Designing a minibinder against a cyanobacterial DUF4258 protein

A tyrosine on one of the target's strands offers a broad aromatic face to an incoming binder. Around it lie a helical stretch bearing histidines, glutamates and an arginine, and loops containing serines and lysines. The target is a DUF4258 domain-containing protein from Cyanophyceae. Every structure and outcome described here comes from computational prediction, and none has been measured.

The target sequence is: MTQHLSDYQNRSIRLSKERLAHILEHPEMVELASQIAKVLQEPQVVRQSSSDRRVQLYYCYYEQSMVGAKWLCVVVKHLPDDALIITAYLTDKIKQGVDLWQNQ

The starting binder, 63 residues long, is: RSSEEYQLEQLASGFLAYIEDQGISKEEAAIDAGLDEFLKMLGDNNDVDREKLLAVVRRKLAQ

Backbone model:
């Protein structure tokens, strides 16, 4: 079963059950699963991947995860007729890329 | 478990999902090349130990 989530520009982003299962294999990500939708809808930063222009990286900072203060990065591939979440993970640093969006 | 270990596990799981969606072969050479493409896509060039990540990927594939 595939979910459809909306991003900050009202684009529909697919999240497959299989992809969600891979993300949720990790206990620290289980607590953040509900935040994936929020990161897409209200990202603090969105970067375009420099190596694949179809890929955008959505970030929100999460001060109190199981593993400390981390950025939650949701990786989305945008195609002409589709958009899908590739993965989500926690990171200490926002990755290099073209800055597409900053919230305030 | 260290912050590096958490990140390596998360990225390895993400990479395995990525190769399933892309239809990338699980052969050693294809995994090696596919991991490079995955990391380039993420723009990460500073804090991920590629060899450690590859080792985690291989361990997960063996399970």
């Amino acid at each position: 079963m595939t979910q459809h989530l909306s991003d900050y520009q009202n684009r529909s982003i697919r999240l497959s059950k299989e992809r969600l299962a891979h993300i949720l294999e990790h206990p620290e990500m289980v607590e953040l699963a509900s935040q994936i939708a929020k990161v897409l809808q209200e990202p603090q930063v969105v970067r375009q991947s420099s190596s694949d222009r179809r890929v955008q990286l959505y970030y929100c900072y999460y001060e109190q995860s199981m593993v400390g203060a981390k950025w939650l990065c949701v990786v989305v591939k945008h195609l002409p007729d589709d958009a899908l979440i590739i993965t989500a993970y926690l990171t200490d640093k926002i990755k290099q890329g073209v800055d597409l969006w900053q919230n305030q | 478990r260290s912050s590096e270990e958490y990140q390596l596990e998360q990225l390895a799981s993400g990479f395995l999902a990525y190769i399933e969606d892309q239809g990338i072969s699980k052969e050693e050479a294809a995994i090696d090349a596919g991991l490079d493409e995955f990391l380039k896509m993420l723009g990460d060039n500073n804090d991920v130990d590629r060899e450690k990540l590859l080792a985690v990927v291989r361990r997960k594939l063996a399970q």

In the starting model, the binder's first helix runs along target R19, H22, H26 and E28 and reaches the tyrosine, Y89. Its second helix sets M41 and L42 against the target's strands, and the following loop lies near target K95. Each variant is built on the running best, initially this design, and compared with it. Substitutions always refer to the binder.

What does L11I/N45S do in the first helix and the loop? The pair is predicted to be strongly deleterious. Binder L11 rests on target Y89, and binder N45 hydrogen bonds to target Q96. Isoleucine branches closer to the backbone and serine has less reach, so either might spoil its contact, but the variant cannot be placed reliably on the target.

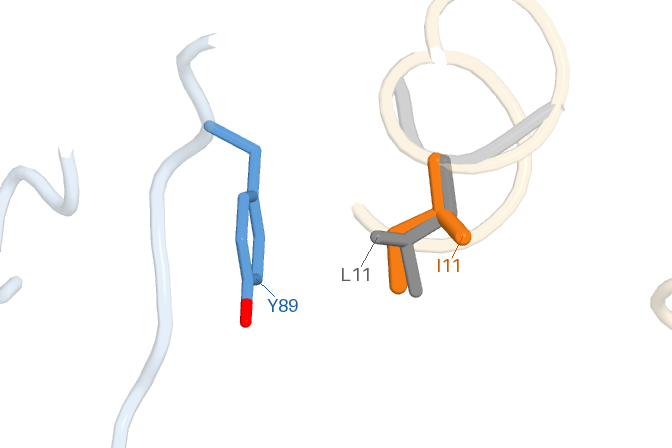
L11I beside target Y89, with the variant overlaid on the earlier pose, the old side chain in gray, the new one in orange and target residues in blue. The close-ups each come from a single predicted structure, whose polar contacts are dashed; the text follows the consensus of the predictions, so the two can differ.

How does D21E fare in the first helix? It is predicted to be deleterious. The original aspartate forms a salt bridge with target R19. Glutamate keeps the charge and adds a methylene group, yet no dependable binding arrangement emerges, and the contacts do not explain why.

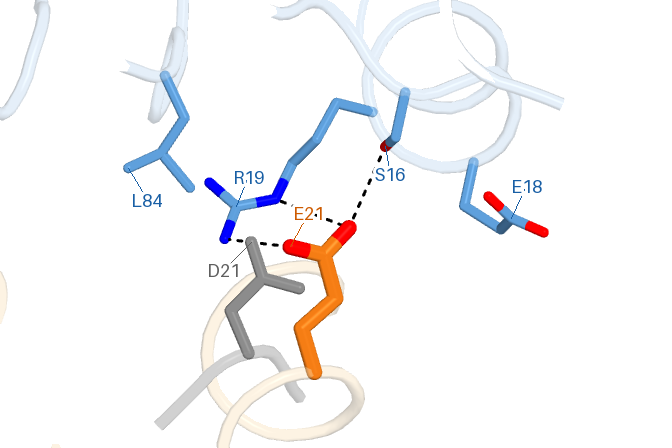
D21E with target S16, E18, R19 and L84.

What follows from Q10D/N46L? The prediction is strongly deleterious, with the binder's position left uncertain. Binder Q10 sits among target H26, E28, M29 and Y89, hydrogen bonding to E28 and the backbone of L90. Aspartate is shorter, lacks the amide donor and would bring negative charge toward E28. That is a plausible cause, although the change at loop residue N46, which has no stable target contact, may also contribute.

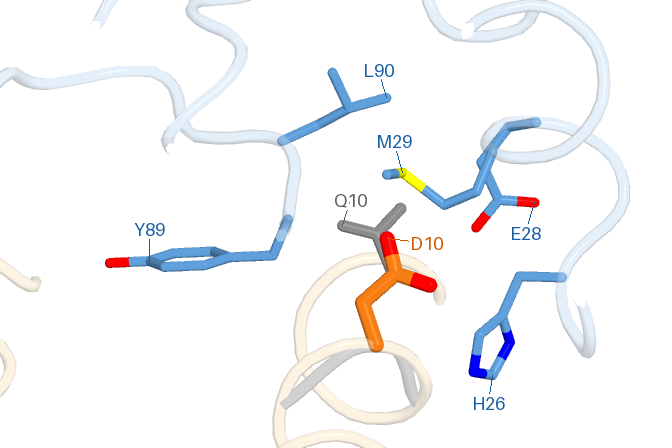
Q10D overlaid on the earlier pose, with target H26, E28, M29, Y89 and L90.

What happens with S3K/D44Y? Together they are predicted to be highly deleterious. Binder S3, early in the first helix, hydrogen bonds to target K70, while D44 in the loop pairs with target K95. The substitutions would put lysine near lysine and remove the loop's salt bridge. Both look unfavorable, though no trustworthy model of the complex shows which matters more.

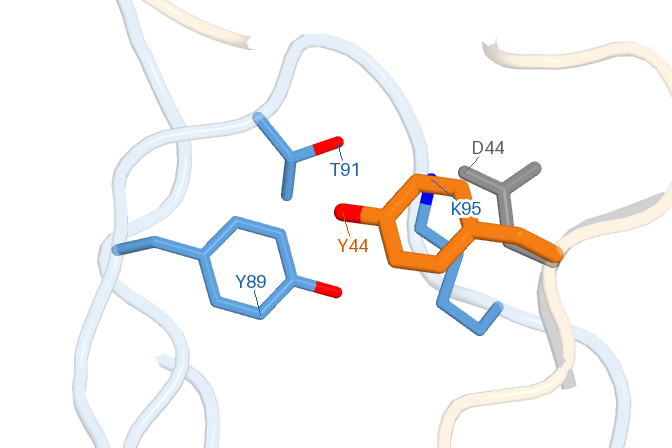
D44Y overlaid on the earlier pose, with target Y89, T91 and K95.

What about D44I alone? This too is predicted to be strongly deleterious, and the binder finds no well-defined placement. Isoleucine can form neither the salt bridge to target K95 nor any side-chain hydrogen bond. The result suggests that this loop position depends on the small, charged aspartate.

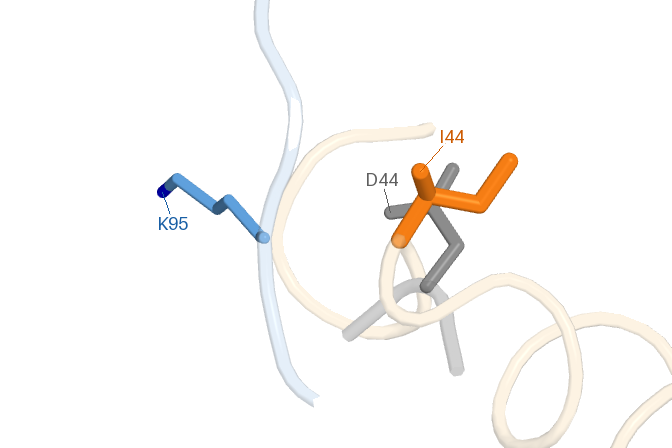
D44I with target K95.

How does the first helix respond to Q10P/D21N? A strongly deleterious effect is predicted. Proline would remove binder Q10's hydrogen bonds to target E28 and L90, and it tends to break helices. Asparagine at 21 gives up the charge that pairs with target R19. The docking is too uncertain to separate these effects.

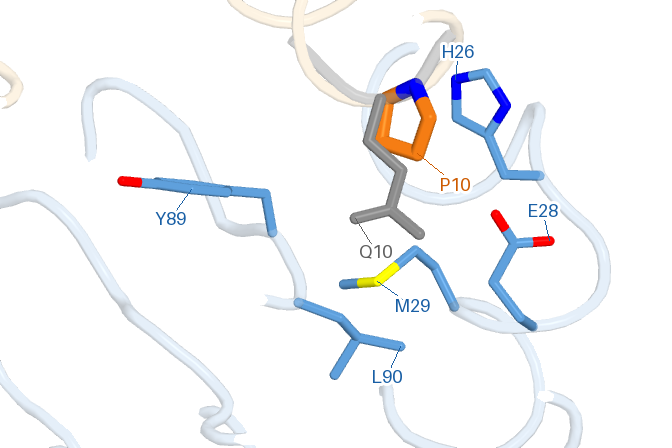
Q10P overlaid on the earlier pose, with target H26, E28, M29, Y89 and L90.

What comes of A17G, in the same helix? It is predicted to be strongly beneficial and becomes the running best. The alanine lies against target R19 and H22, with a backbone hydrogen bond to R19, whereas glycine only grazes them. Elsewhere, binder Q7 gains contact with target Y89 and binder F38 with target I86 and T87. Binder K40 and M41 lose backbone bonds to target S51, and L42 leaves target V75. Removing the methyl group may let the binder settle differently, outweighing glycine's usual cost in a helix.

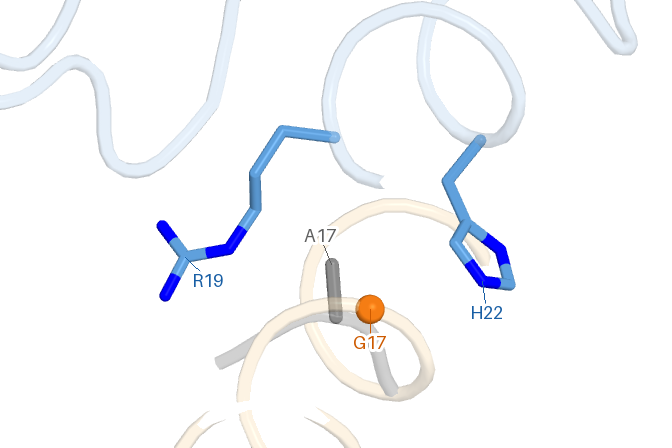
A17G with target R19 and H22.

With G17 in place, what does N46K do in the loop? It is predicted to be markedly deleterious. Neither side chain holds a lasting contact with the target. Farther away, binder Q10 loses its hydrogen bond to target E28, and binder Q7 parts from target Y89 and L90, despite some added packing elsewhere. The effect appears indirect, perhaps through the loop's shape or charge.

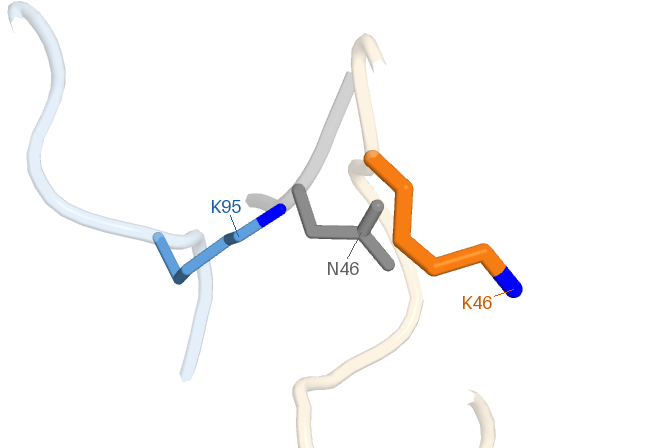
N46K with target K95.

How does D21E fare on the G17 background? Here it is predicted to be beneficial, and it joins the running best. Both aspartate and glutamate lie against target R19 and form a salt bridge with it, so the contacts do not account for the gain. The longer side chain may suit the seating that G17 allows. A substitution's value can reverse when a neighbor changes.

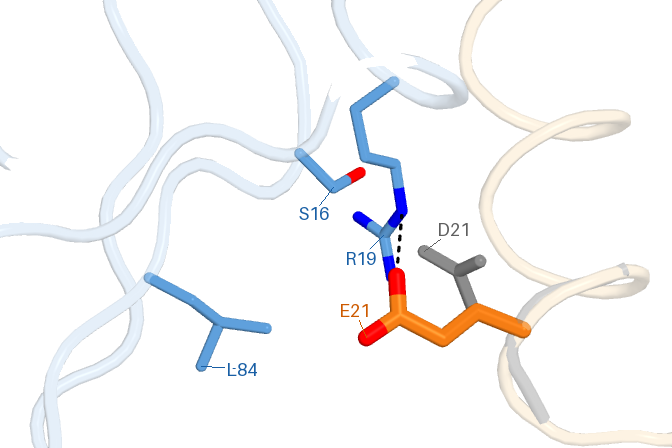
D21E with target S16, R19 and L84.

What is the effect of V48P in the loop? The model predicts it to be deleterious. Valine makes no persistent target contact, and proline just brushes target K95. Binder D44 loses its backbone hydrogen bond to target S50, and binder Q7 its bond to target L90. Proline's restricted backbone may hold the loop in a less suitable shape.

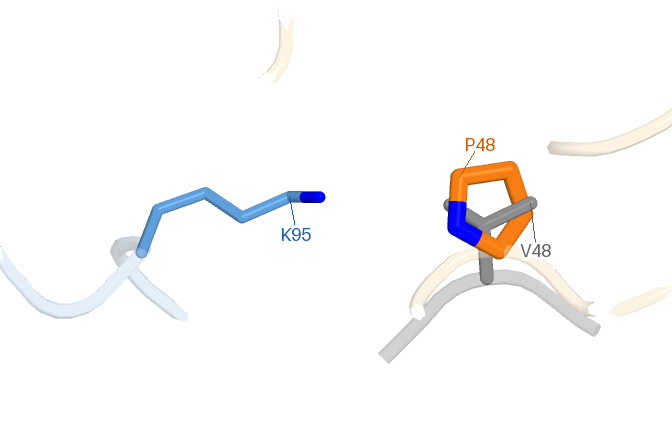
V48P with target K95.

What does Y6H/D44N bring? This combination is predicted to be strongly deleterious. In the first helix, Y6 lies against target E28 and V67, and histidine keeps the V67 contact while hydrogen bonding to E28. Binder D44, which by now hydrogen bonds to target S50 and S51, becomes an asparagine with no stable partner. That loss fits a need for aspartate, but the histidine could share responsibility.

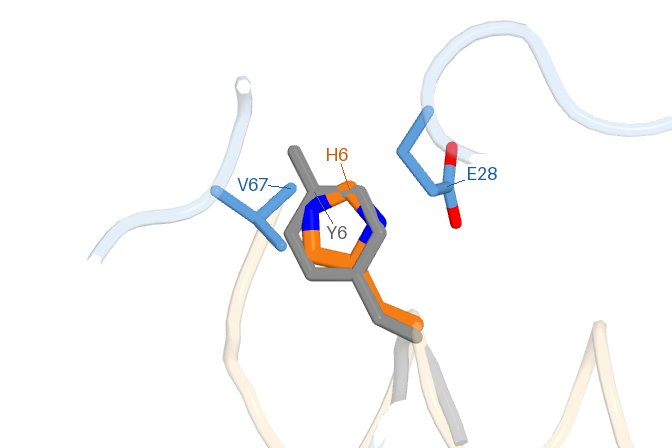
Y6H with target E28 and V67.

What happens when Y18E/K40R alters both helices? The pair is predicted to be beneficial and is carried forward. Binder Y18 only skims target R19 and I86, while its glutamate replacement forms a salt bridge with R19 and packs against I86. Binder E21 loses its own salt bridge to R19, and binder S13, L16 and E20 gain contact with target H22. Arginine at 40, like lysine, touches target S51 and bonds through its backbone to S49. The visible changes center on position 18, but neither substitution is tested alone.

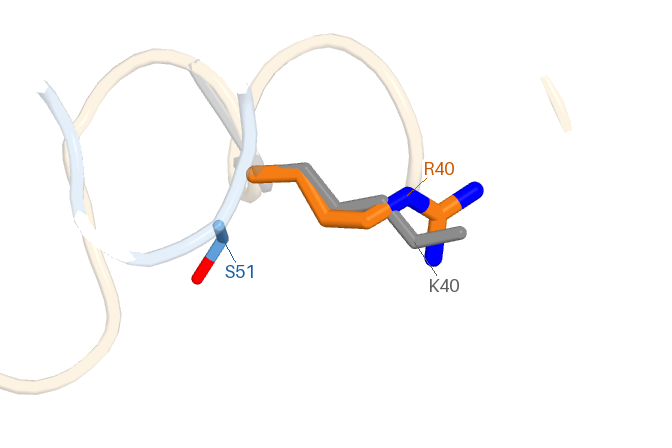
K40R with target S51.

How does N45D affect the loop? It is predicted to be neutral, so the running best keeps N45. Both residues lie against target K95, and the added negative charge yields no salt bridge. Binder D44 loses a hydrogen bond to target S51 while the backbone of binder R40 gains one, and binder Q10 meets target Y89. These shifts may roughly cancel.

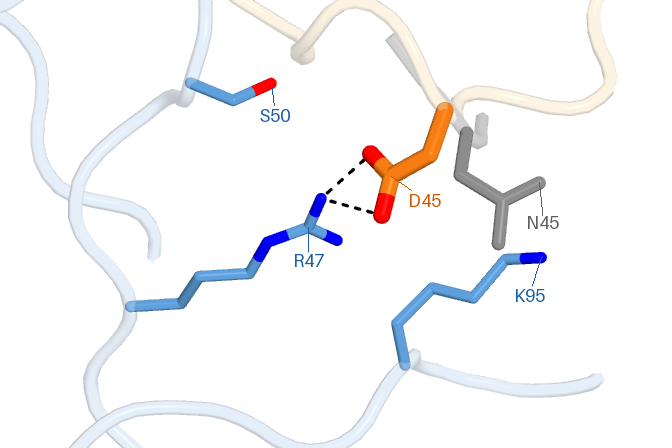
N45D with target R47, S50 and K95.

What does N46K do now that E18, E21 and R40 are present? Again it is predicted to be deleterious. Position 46 still has no regular partner on the target. Binder S3 loses target K70, binder Q7 loses target Y89 and L90, and binder E37 approaches the like-charged target D52. New contacts from binder Y6 and Q10 apparently do not compensate.

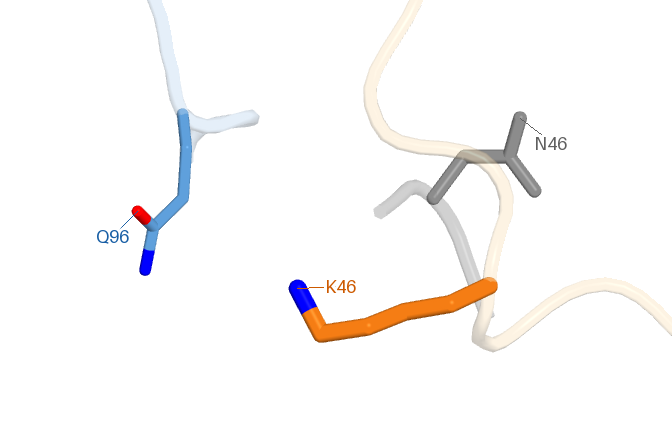
N46K with target Q96, the old binder overlaid on the new pose.

What results from E21S/N45S? The predicted effect is strongly deleterious. Binder E21 packs against target R19 but also sits near the target's own E18, a like charge. Serine removes that proximity and hydrogen bonds to R19, while the serine at 45 no longer reaches target K95. Binder S3, Q7 and E9 also lose contacts. The shorter side chains may cost more than the charge relief gains, though their shares are unknown.

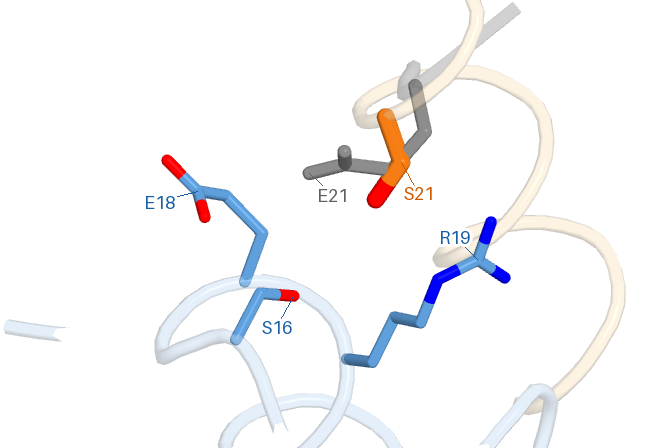
E21S with target S16, E18 and R19.

How does Q10H/N45Q compare? It is predicted to be highly deleterious. Histidine at 10 lies against target H26 and Y89 but lacks glutamine's contact with M29 and its hydrogen bonds to E28 and L90. Glutamine at 45 loses touch with target K95. A rigid ring probably cannot stand in for the flexible amide at 10, although the loop change confounds that reading.

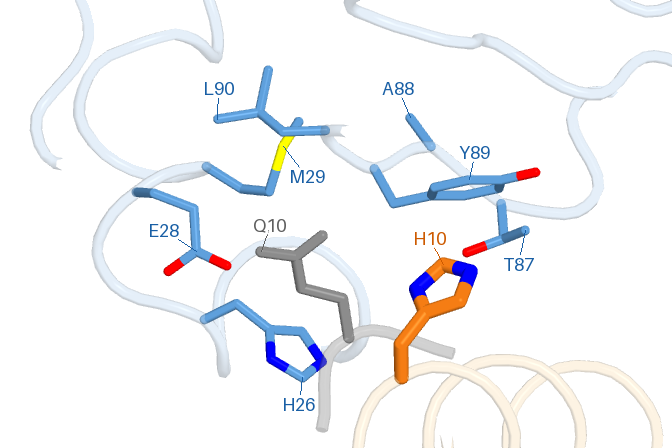
Q10H with target H26, E28, M29, Y89 and L90.

What does Q7M do in the first helix? The prediction is neutral, and Q7 stays. Methionine preserves the packing against target Y89 but gives up the hydrogen bonds to T91 and the L90 backbone. Covering the ring may be what counts here, which cautions against blaming other variants' losses on those bonds alone.

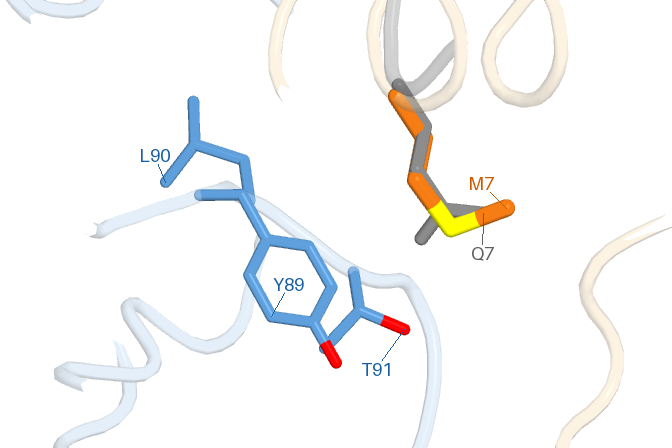
Q7M with target Y89, L90 and T91.

What about L16V, farther along that helix? It is predicted to be strongly deleterious. Both residues touch target H22, so that contact does not explain the result. Binder S3 loses target K70, binder Q7 leaves target Y89, and binder E37 nears target D52. Valine is shorter and less suited to helices, which may alter how the whole helix sits.

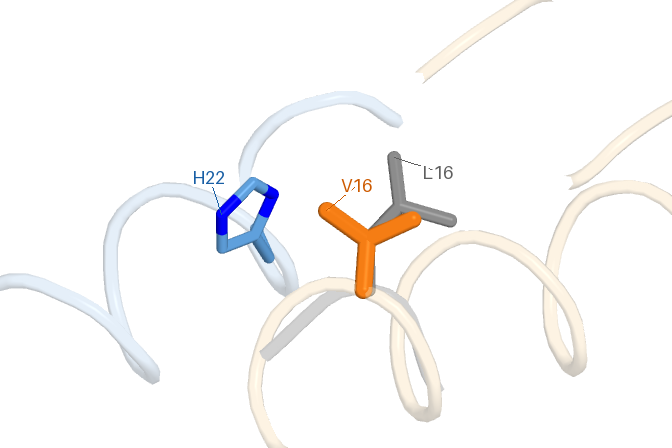
L16V with target H22.

How does the loop take D49I? A strongly deleterious outcome is predicted. Neither residue engages the target consistently, yet binder S3 and Q7 lose their hydrogen bonds to target K70, L90 and T91, even as binder Y6, Q10 and L42 gain contacts. Aspartate may help shape the loop in a way isoleucine cannot, but the contacts leave the cause open.

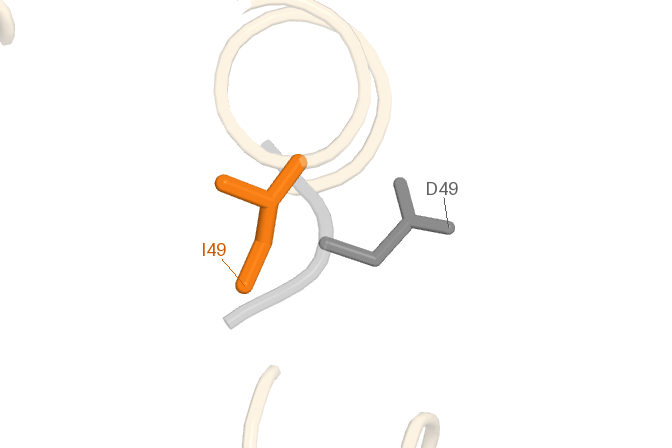
D49I, with no target residue close enough to be drawn.

The best design overall combines A17G, Y18E, D21E and K40R. It has a confidently modelled interface and is predicted to be a large improvement on the start.

Its sequence is: RSSEEYQLEQLASGFLGEIEEQGISKEEAAIDAGLDEFLRMLGDNNDVDREKLLAVVRRKLAQ

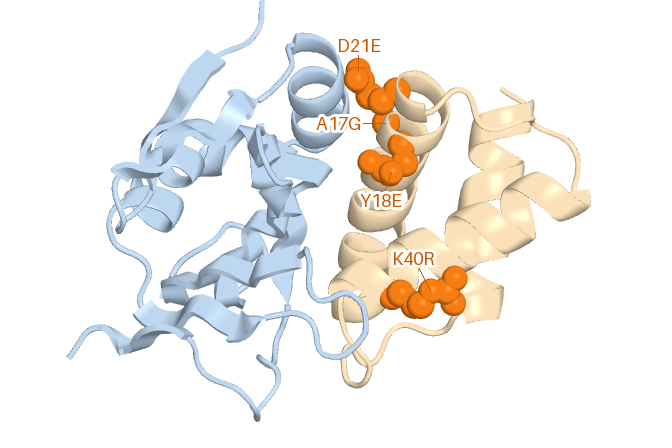
The final complex, with the target in pale blue, the binder in pale orange and side chains that differ from the start as orange spheres.

For this target, the predictions favor a helix running from R19 and H22 past H26 and E28 to Y89. On the binder, they favor glutamine at 10 to bond with target E28 and L90, leucine at 16 against target H22, and glycine at 17. With that glycine present, glutamate at 21 is preferred beside target R19. Glutamate at 18 pairs with the same arginine, though its benefit is seen only together with R40. Position 7 accepts glutamine or methionine against target Y89.

The modelled nonpolar contacts come largely from binder L11 and L42 on target Y89, F38 on I86 and T87, and M41 on V55 and I86, although none of these binder residues is varied alone. In the loop, the predictions favor aspartate at 44 for the target's S50 and S51, and asparagine or aspartate at 45 beside K95.

They argue against valine at 16, isoleucine at 44 or 49, lysine at 46 and proline at 48. Every variant replacing Q10 also fares much worse, though always with a second substitution. Even loop residues that make no steady contact with the target deserve care, because changing them can weaken predicted binding.